The starting design is a nanobody that sits against a helix of its target, the UPF0102 protein GX095_06610 from Eubacteriales. CDR1 lies along the helix, CDR2 reaches between it and the neighboring strand and loops, and CDR3 adds a backbone hydrogen bond.

Target: MPHSPADGILAERKAAEYLEQKGYRILGKNVNYPRIGELDIVCEDRGTIVFVEVRYRKDKELGDPLESITKPKMRKLIKAASMYLAGNRLEDMPARFDVVSVTDLGIGHIENAFYGDFI

Starting design: QVQLQESGGGLVQAGGSLRLSCAASGNTYGIIYMGWYRQAPGKERELVAGITFFGGTKYADSVKGRFTISRDNAKNTVYLQMNSLKPEDTAVYYCAVDTVSASSDIDDIDYWGQGTQVTVSS

Folding the sequences together gives this model.
Amino acid sequence: MPHSPADGILAERKAAEYLEQKGYRILGKNVNYPRIGELDIVCEDRGTIVFVEVRYRKDKELGDPLESITKPKMRKLIKAASMYLAGNRLEDMPARFDVVSVTDLGIGHIENAFYGDFI
Amino acid sequence: QVQLQESGGGLVQAGGSLRLSCAASGNTYGIIYMGWYRQAPGKERELVAGITFFGGTKYADSVKGRFTISRDNAKNTVYLQMNSLKPEDTAVYYCAVDTVSASSDIDDIDYWGQGTQVTVSS
């Protein structure tokens, strides 16, 4: 869905604050791999590396946060994540993919929103 | 750009065990999928087991419960522990890599090893 750049920046800030309040440690934001993809937030939760996709939704668009993540988008995130782990010498760490939905009504968080082993 | 070196094949009695290894070298940054395939004489190459960078696994029905795939991401090495071997497991075993996706489909494999012979005698 098209949103203003300011909405995206605000949503990512709110998601990061939410994750920190839950005890996650932020490792990186907006990690970009040209021609591959971008990781919105990378954090650590009790020894697990967590790749968080941030979604901004207006309150009337509250629905299943997973419905708009396409298979091509998932493939990009999975490859970017593998490059992040290898590049930071974290390749032996457990990892997962979460979605954080930011709305005017609040924040939704889905752990293990998808797995890096699909096709 | 990626070279694959298999090891661990050989001759073993039925009921025995072997452990295959495959090390990837060259441009190995962030390899997504590694797998083992096998081909017996006169047959098509078939998936045995596959594993992703994130630990997801697939197994052929014929090997479930007997074979275990694992990988060491830092070493870019995939392993196949083969237990309770049967004469039907006799084949050349090939290491395979898909560098960009988590696909076990033979048509999506980017690189193949030269193969290692496994022979299970009755």
């Amino acid at each position: 869905m098209p949103h203003s750049p300011a909405d995206g920046i605000l949503a990512e800030r709110k998601a990061a604050e939410y994750l920190e309040q839950k005890g996650y440690r932020i490792l990186g934001k907006n990690v970009n791999y040209p021609r591959i993809g971008e990781l919105d937030i990378v954090c650590e939760d009790r020894g697990t590396i967590v790749f968080v996709e941030v979604r901004y939704r207006k309150d009337k668009e509250l629905g299943d946060p997973l419905e708009s993540i396409t298979k091509p988008k998932m493939r990009k995130l999975i490859k970017a994540a593998s490059m992040y782990l290898a590049g930071n010498r974290l390749e032996d760490m457990p990892a997962r993919f979460d979605v954080v939905s930011v709305t005017d009504l609040g924040i939704g968080h889905i752990e293990n929103a998808f797995y890096g082993d699909f096709i | 750009q990626v070279q694959l070196q298999e090891s661990g094949g050989g001759l073993v009695q039925a009921g025995g065990s072997l452990r295959l290894s495959c090390a990837a070298s060259g441009n190995t940054y962030g390899i997504i999928y590694m797998g083992w395939y096998r081909q017996a004489p006169g047959k098509e190459r078939e998936l045995v087991a596959g594993i992703t960078f994130f630990g997801g696994t697939k197994y052929a029905d014929s090997v479930k419960g007997r074979f275990t795939i694992s990988r060491d991401n830092a070493k870019n090495t995939v392993y196949l522990q083969m237990n309770s071997l049967k004469p039907e497991d006799t084949a050349v075993y090939y290491c395979a890599v898909d560098t960009v996706s988590a696909s076990s489909d033979i048509d999506d494999i980017d690189y193949w090893g030269q193969g290692t012979q496994v022979t299970v005698s009755s």

Numbering runs sequentially along each chain, with no antibody scheme. Every structure and outcome here is computed, with no affinity measurement behind it.

In CDR1, the binder's Tyr29 rests on target Met83, Ala86 and Gly87, while Ile32 leans on target Ile78 and Lys79. In CDR2, Phe53 covers target Ser82, Leu85 and Glu91, and Phe54 occupies a largely hydrophobic pocket. Each variant is compared with the working design, the best so far, and every replacement is in the binder.

My prediction is that Gly30Ser/Phe54His weakens binding. The backbone of Gly30 hydrogen-bonds to target Lys79 and Ser82, and Phe54 fits among target Ile78, Ala81, Ser82, Leu85, Ala95, Phe97 and Gly116. The variant has no reliable pose. A polar histidine may suit that greasy pocket poorly, though the serine could also be responsible.

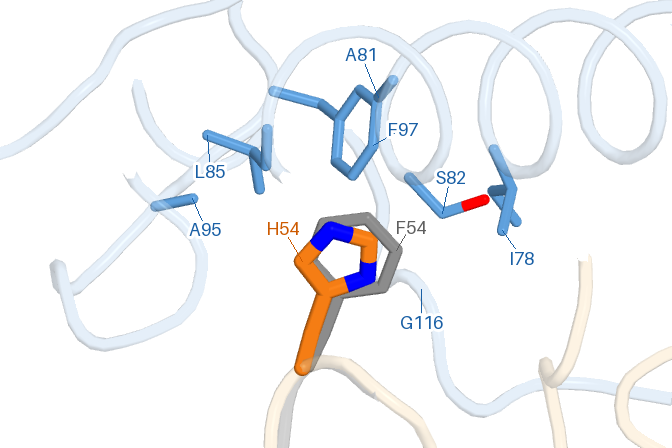
Phe54His overlaid on the earlier pose near Ile78, Leu85 and Phe97, with the old side chain gray, the new one orange and target residues blue. Only one of the repeated predictions is pictured each time, with dashes for its possible hydrogen bonds; the text follows the consensus of the predictions, so the two can differ.

Should Gly30Tyr/Phe53Arg be made, recognition of the target is expected to deteriorate. Tyrosine adds bulk where glycine lies close to the helix, and arginine puts a charge where a ring covered target Leu85. Target Glu91 is a conceivable salt-bridge partner, but no convincing complex emerges.

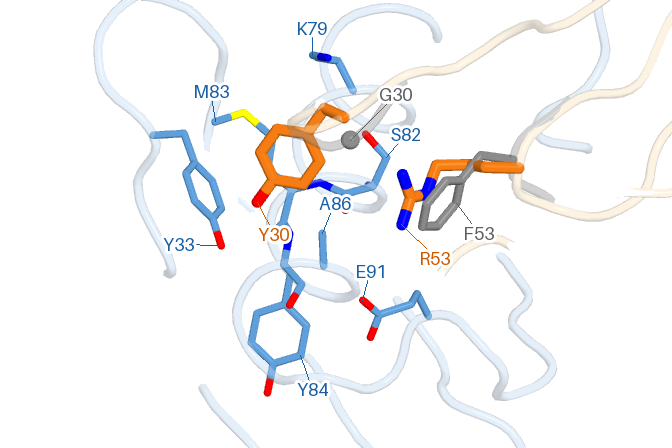
Gly30Tyr/Phe53Arg overlaid on the earlier pose near target Lys79, Ser82, Met83 and Glu91.

The binder with Tyr29Phe/Phe54Val is a weaker predicted hit than the working design. Phenylalanine lacks the hydroxyl with which Tyr29 can bond to the backbone of target Met83 and Gly87, and valine is probably too short to fill the pocket. The pose becomes uncertain, and the two effects cannot be separated.

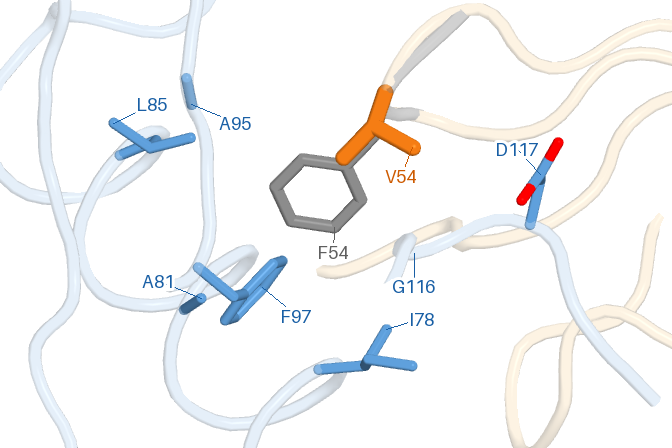
Phe54Val overlaid on the earlier pose among target Ile78, Leu85, Ala95 and Phe97.

Against the target, Tyr29Trp performs worse than the working design in the prediction. It trades the phenol on target Met83, Ala86 and Gly87 for a larger indole. Without a dependable pose, all we learn is that this replacement alone does not suit the starting design.

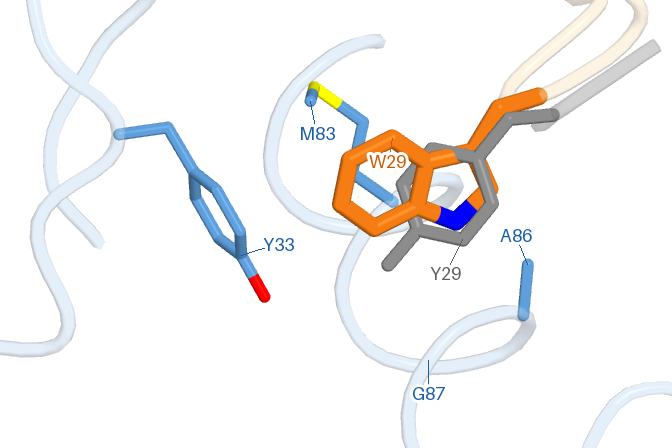
Tyr29Trp beside target Tyr33, Met83, Ala86 and Gly87.

I expect Phe53Gln to weaken binding. The ring that lay across target Ser82, Leu85 and Glu91 becomes a flexible amide, and the model cannot place the binder with confidence. This lone replacement suggests that the patch wants a broad nonpolar cover.

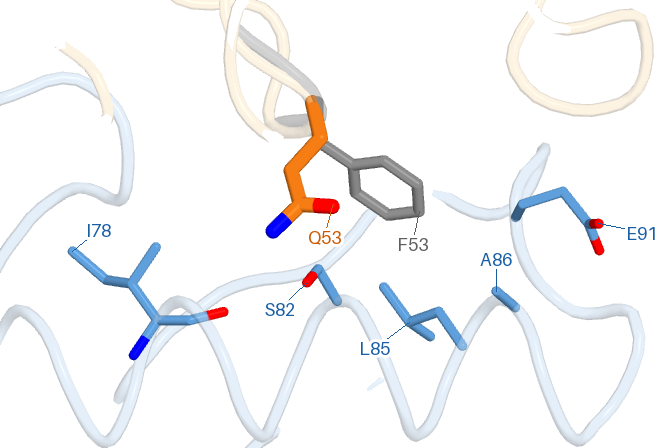
Phe53Gln overlaid on the earlier pose near target Ser82, Leu85 and Glu91.

With Lys58Tyr, predicted recognition deteriorates. This CDR2 lysine has no persistent contact in the starting design, yet the variant has no trustworthy pose. The contacts do not explain the loss.

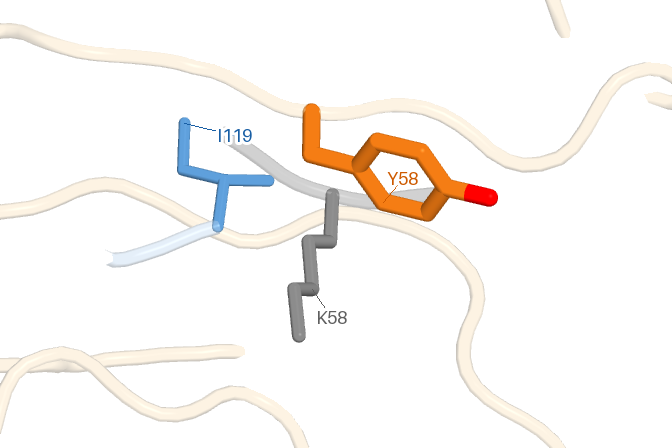
Lys58Tyr with target Ile119.

Tyr29Met/Thr52Arg makes a weaker predicted hit. Methionine gives up the ring and hydroxyl on the target helix, while arginine replaces a small CDR2 residue resting against target Asp117. Opposite charges look attractive, but the long side chain may not fit, and the binding mode is unresolved.

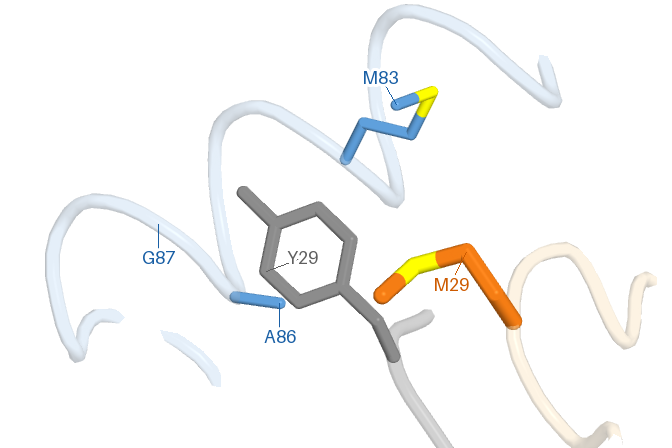
Tyr29Met beside target Met83, Ala86 and Gly87.

Against the target, Thr57Ile/Ala102Pro is computed to outperform the working design, and takes its place. Position 57 in CDR2 makes no lasting contact as either residue. In CDR3, Ala102 only grazed the target's tail, from Gly116 to Ile119, whereas Pro102 presses on Asp117 and forms a backbone-to-backbone hydrogen bond with Ile119. Proline may stiffen the loop in a useful shape, although the isoleucine could contribute indirectly.

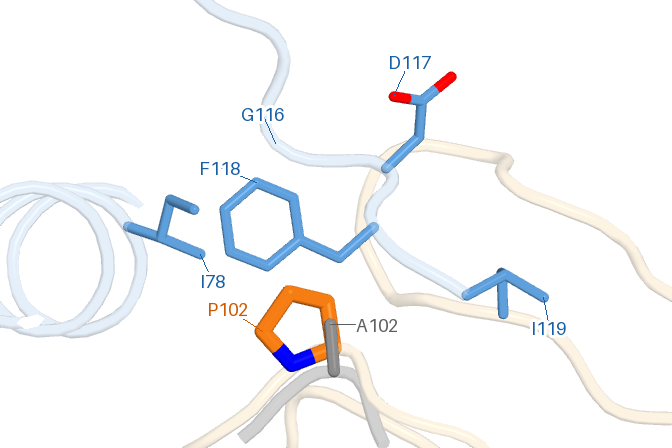
Ala102Pro beside target Ile78 and the stretch from Gly116 to Ile119.

My prediction is that Tyr29Phe/Val100Ser strengthens binding, so both replacements carry forward. Phe29 keeps the packing on target Met83, Ala86 and Gly87 and the backbone bond to Lys79, but loses the hydrogen bonds to the Met83 and Gly87 backbone. Those are evidently dispensable here. Position 100 in CDR3 just brushes target Arg75 and Lys79 before and after, so the contacts leave the gain unexplained.

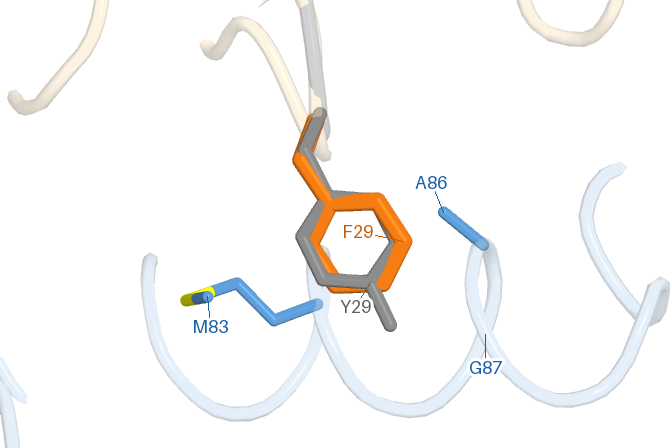
Tyr29Phe against target Met83, Ala86 and Gly87.

Should Phe54Leu/Lys58Asp be made, recognition is predicted to deteriorate sharply. Leucine is hydrophobic but lacks the flat ring that fills the pocket. Lys58 now lies against target Phe118, and aspartate both shortens it and brings negative charge toward a tail carrying Asp117. Either could account for the absence of a credible pose.

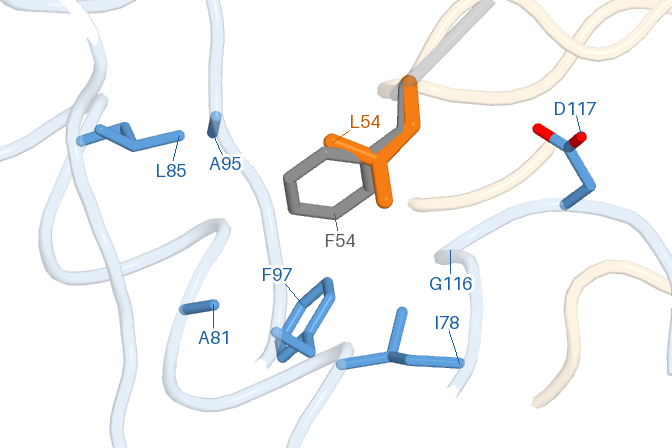
Phe54Leu overlaid on the earlier pose among target Ile78, Leu85, Ala95 and Phe97.

The binder with Phe29Tyr/Gly30Ala is a weaker predicted hit. Tyr29 regains its hydrogen bonds to the target backbone. Ala30 keeps the bond to target Lys79 and touches Ser82 and Met83, but loses glycine's bond to Ser82. Even a methyl group may crowd the helix here, though the returning tyrosine could share the cost.

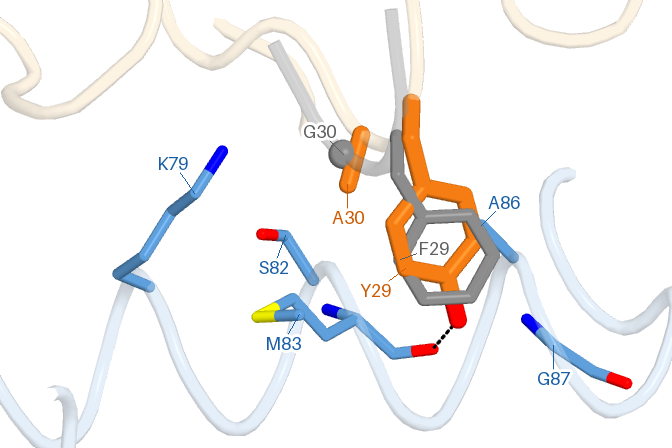
Phe29Tyr/Gly30Ala along target Lys79, Ser82, Met83, Ala86 and Gly87.

Against the target, Ile57Pro performs far worse in the prediction. Ile57 only skims target Phe118, so lost packing seems an unlikely reason for the unsettled pose. Proline removes a backbone NH and restricts the chain, which may distort CDR2.

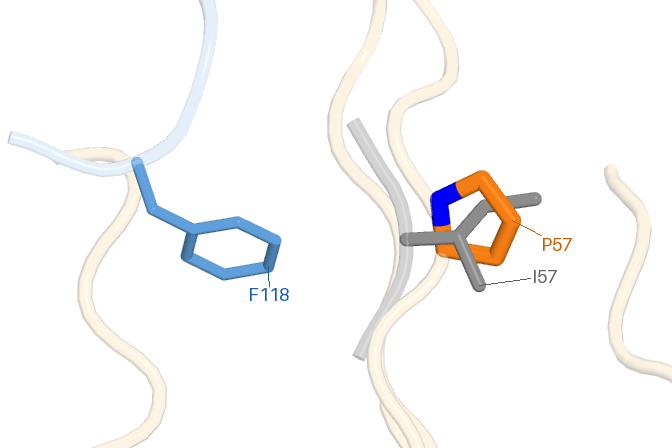
Ile57Pro overlaid on the earlier pose near target Phe118.

I expect Ile57Phe/Thr99Tyr to weaken binding greatly. One large ring arrives at the edge of target Phe118, and another where CDR3's backbone hydrogen-bonds to target Lys79. Crowding at either site is plausible, but there is no firm pose to inspect.

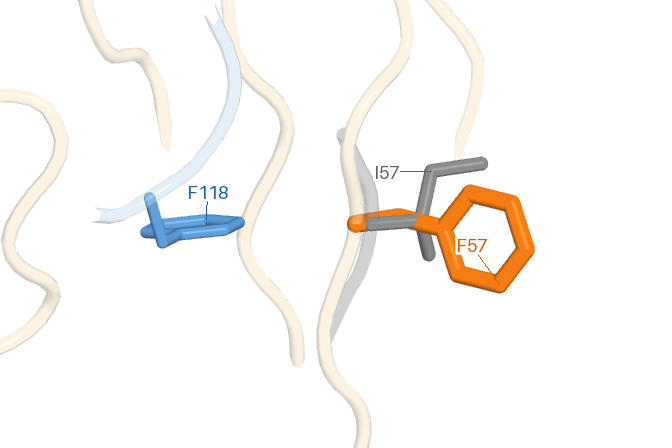
Ile57Phe overlaid on the earlier pose near target Phe118.

With Ile32Val, predicted recognition improves, and the variant becomes the working design. Isoleucine touched target Ile78 and Lys79, while valine, a carbon smaller, retains only Lys79 in this model. The trimmed side chain may let CDR1 settle more comfortably against the helix.

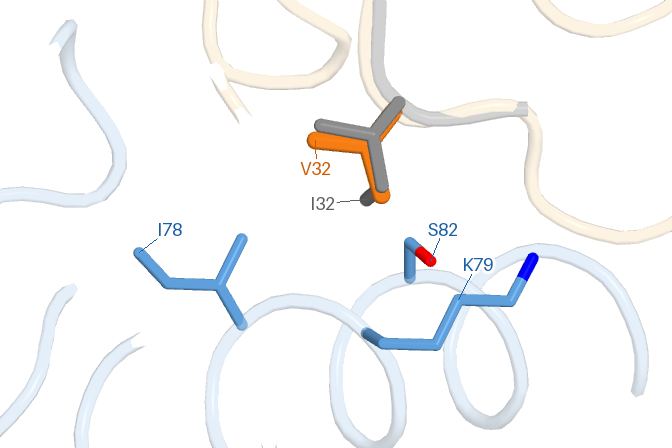
Ile32Val beside target Ile78, Lys79 and Ser82.

Phe29Tyr/Phe53Leu makes a much weaker predicted hit, with no well-defined pose. Tyrosine has sat on target Met83, Ala86 and Gly87 in earlier models, so suspicion falls more on the leucine. Hydrophobicity alone may not replace the ring over target Ser82, Leu85 and Glu91, though this pair cannot prove it.

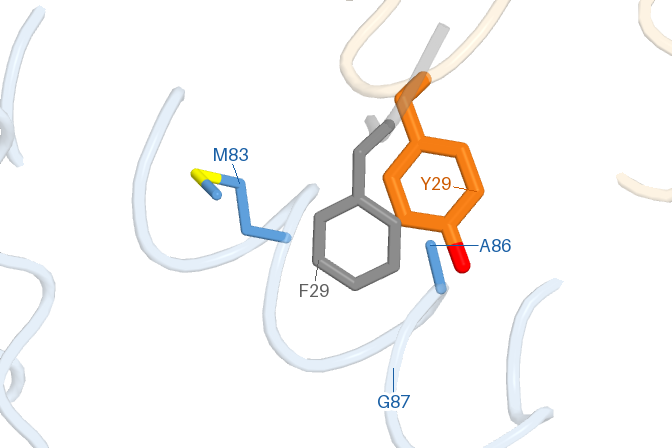
Phe29Tyr beside target Met83, Ala86 and Gly87.

Against the target, Thr99Gln/Ser103Thr is computed to be on par with the working design, and is not kept. Gln99 preserves the backbone bond to target Lys79 and adds a side-chain bond to it. Position 103 in CDR3 stays at the fringe of target Phe118. An extra hydrogen bond need not bring a gain, perhaps because immobilizing flexible side chains has a cost.

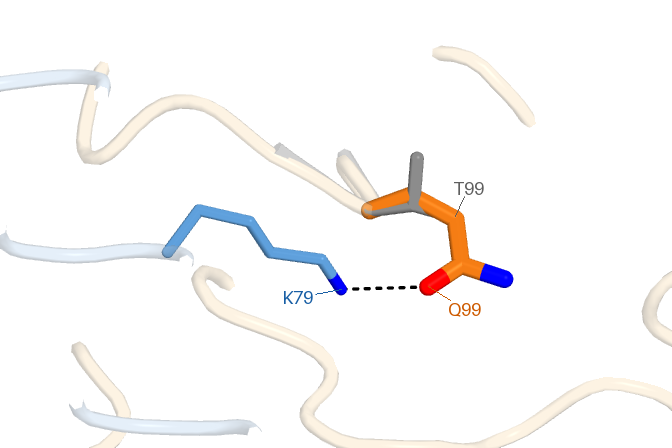
Thr99Gln beside target Lys79.

My prediction is that Phe29Trp/Thr99Ser strengthens binding, and both replacements are kept. Trp29 gives up the packing on target Ala86 and Gly87 and reaches target Tyr33. It still rests on Met83, now hydrogen-bonds to that residue's backbone, and retains its own backbone bond to Lys79. Ser99 bonds to target Lys79 through both backbone and side chain. Tryptophan fared worse in the starting design, so its value probably depends on the serine or the other accumulated changes.

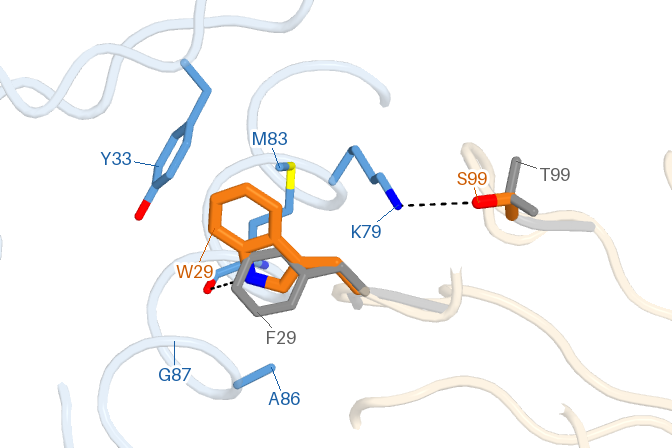
Phe29Trp/Thr99Ser with target Tyr33, Lys79, Met83, Ala86 and Gly87.

This last variant is the best overall, with a confidently modelled interface and far better predicted binding than the start. It carries Tyr29Trp/Ile32Val/Thr57Ile/Thr99Ser/Val100Ser/Ala102Pro.

Final design: QVQLQESGGGLVQAGGSLRLSCAASGNTWGIVYMGWYRQAPGKERELVAGITFFGGIKYADSVKGRFTISRDNAKNTVYLQMNSLKPEDTAVYYCAVDSSSPSSDIDDIDYWGQGTQVTVSS

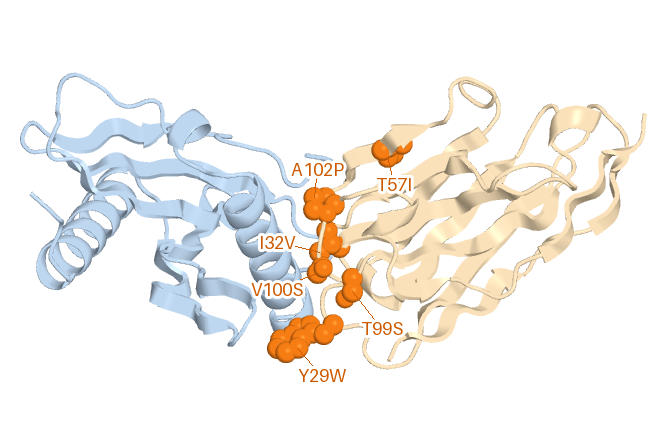
The final complex, with the target pale blue, the binder pale orange and side chains that differ from the start as orange spheres.

The predictions favor a binder that covers the target helix with aromatic rings. Phe54 fills the pocket lined by Ile78, Leu85 and Phe97, Phe53 covers Ser82, Leu85 and Glu91, and position 29 lays a ring on Met83, with the preferred ring depending on context. Close to the helix they favor small residues: glycine at 30, valine at 32 and serine at 99, all engaging target Lys79.

They also favor a hold on the target's tail. In the final model, the binder's Pro102 meets Asp117 and Ile119, its Thr52 and Gly56 hydrogen-bond to Gly116 and Asp117 respectively, and its Tyr33, Lys58 and Ser104 gather around Phe118.

The predictions argue against polar or aliphatic substitutes at 53 and 54, added bulk at 30, proline at 57 and replacing Lys58, although several of these warnings rest only on paired replacements.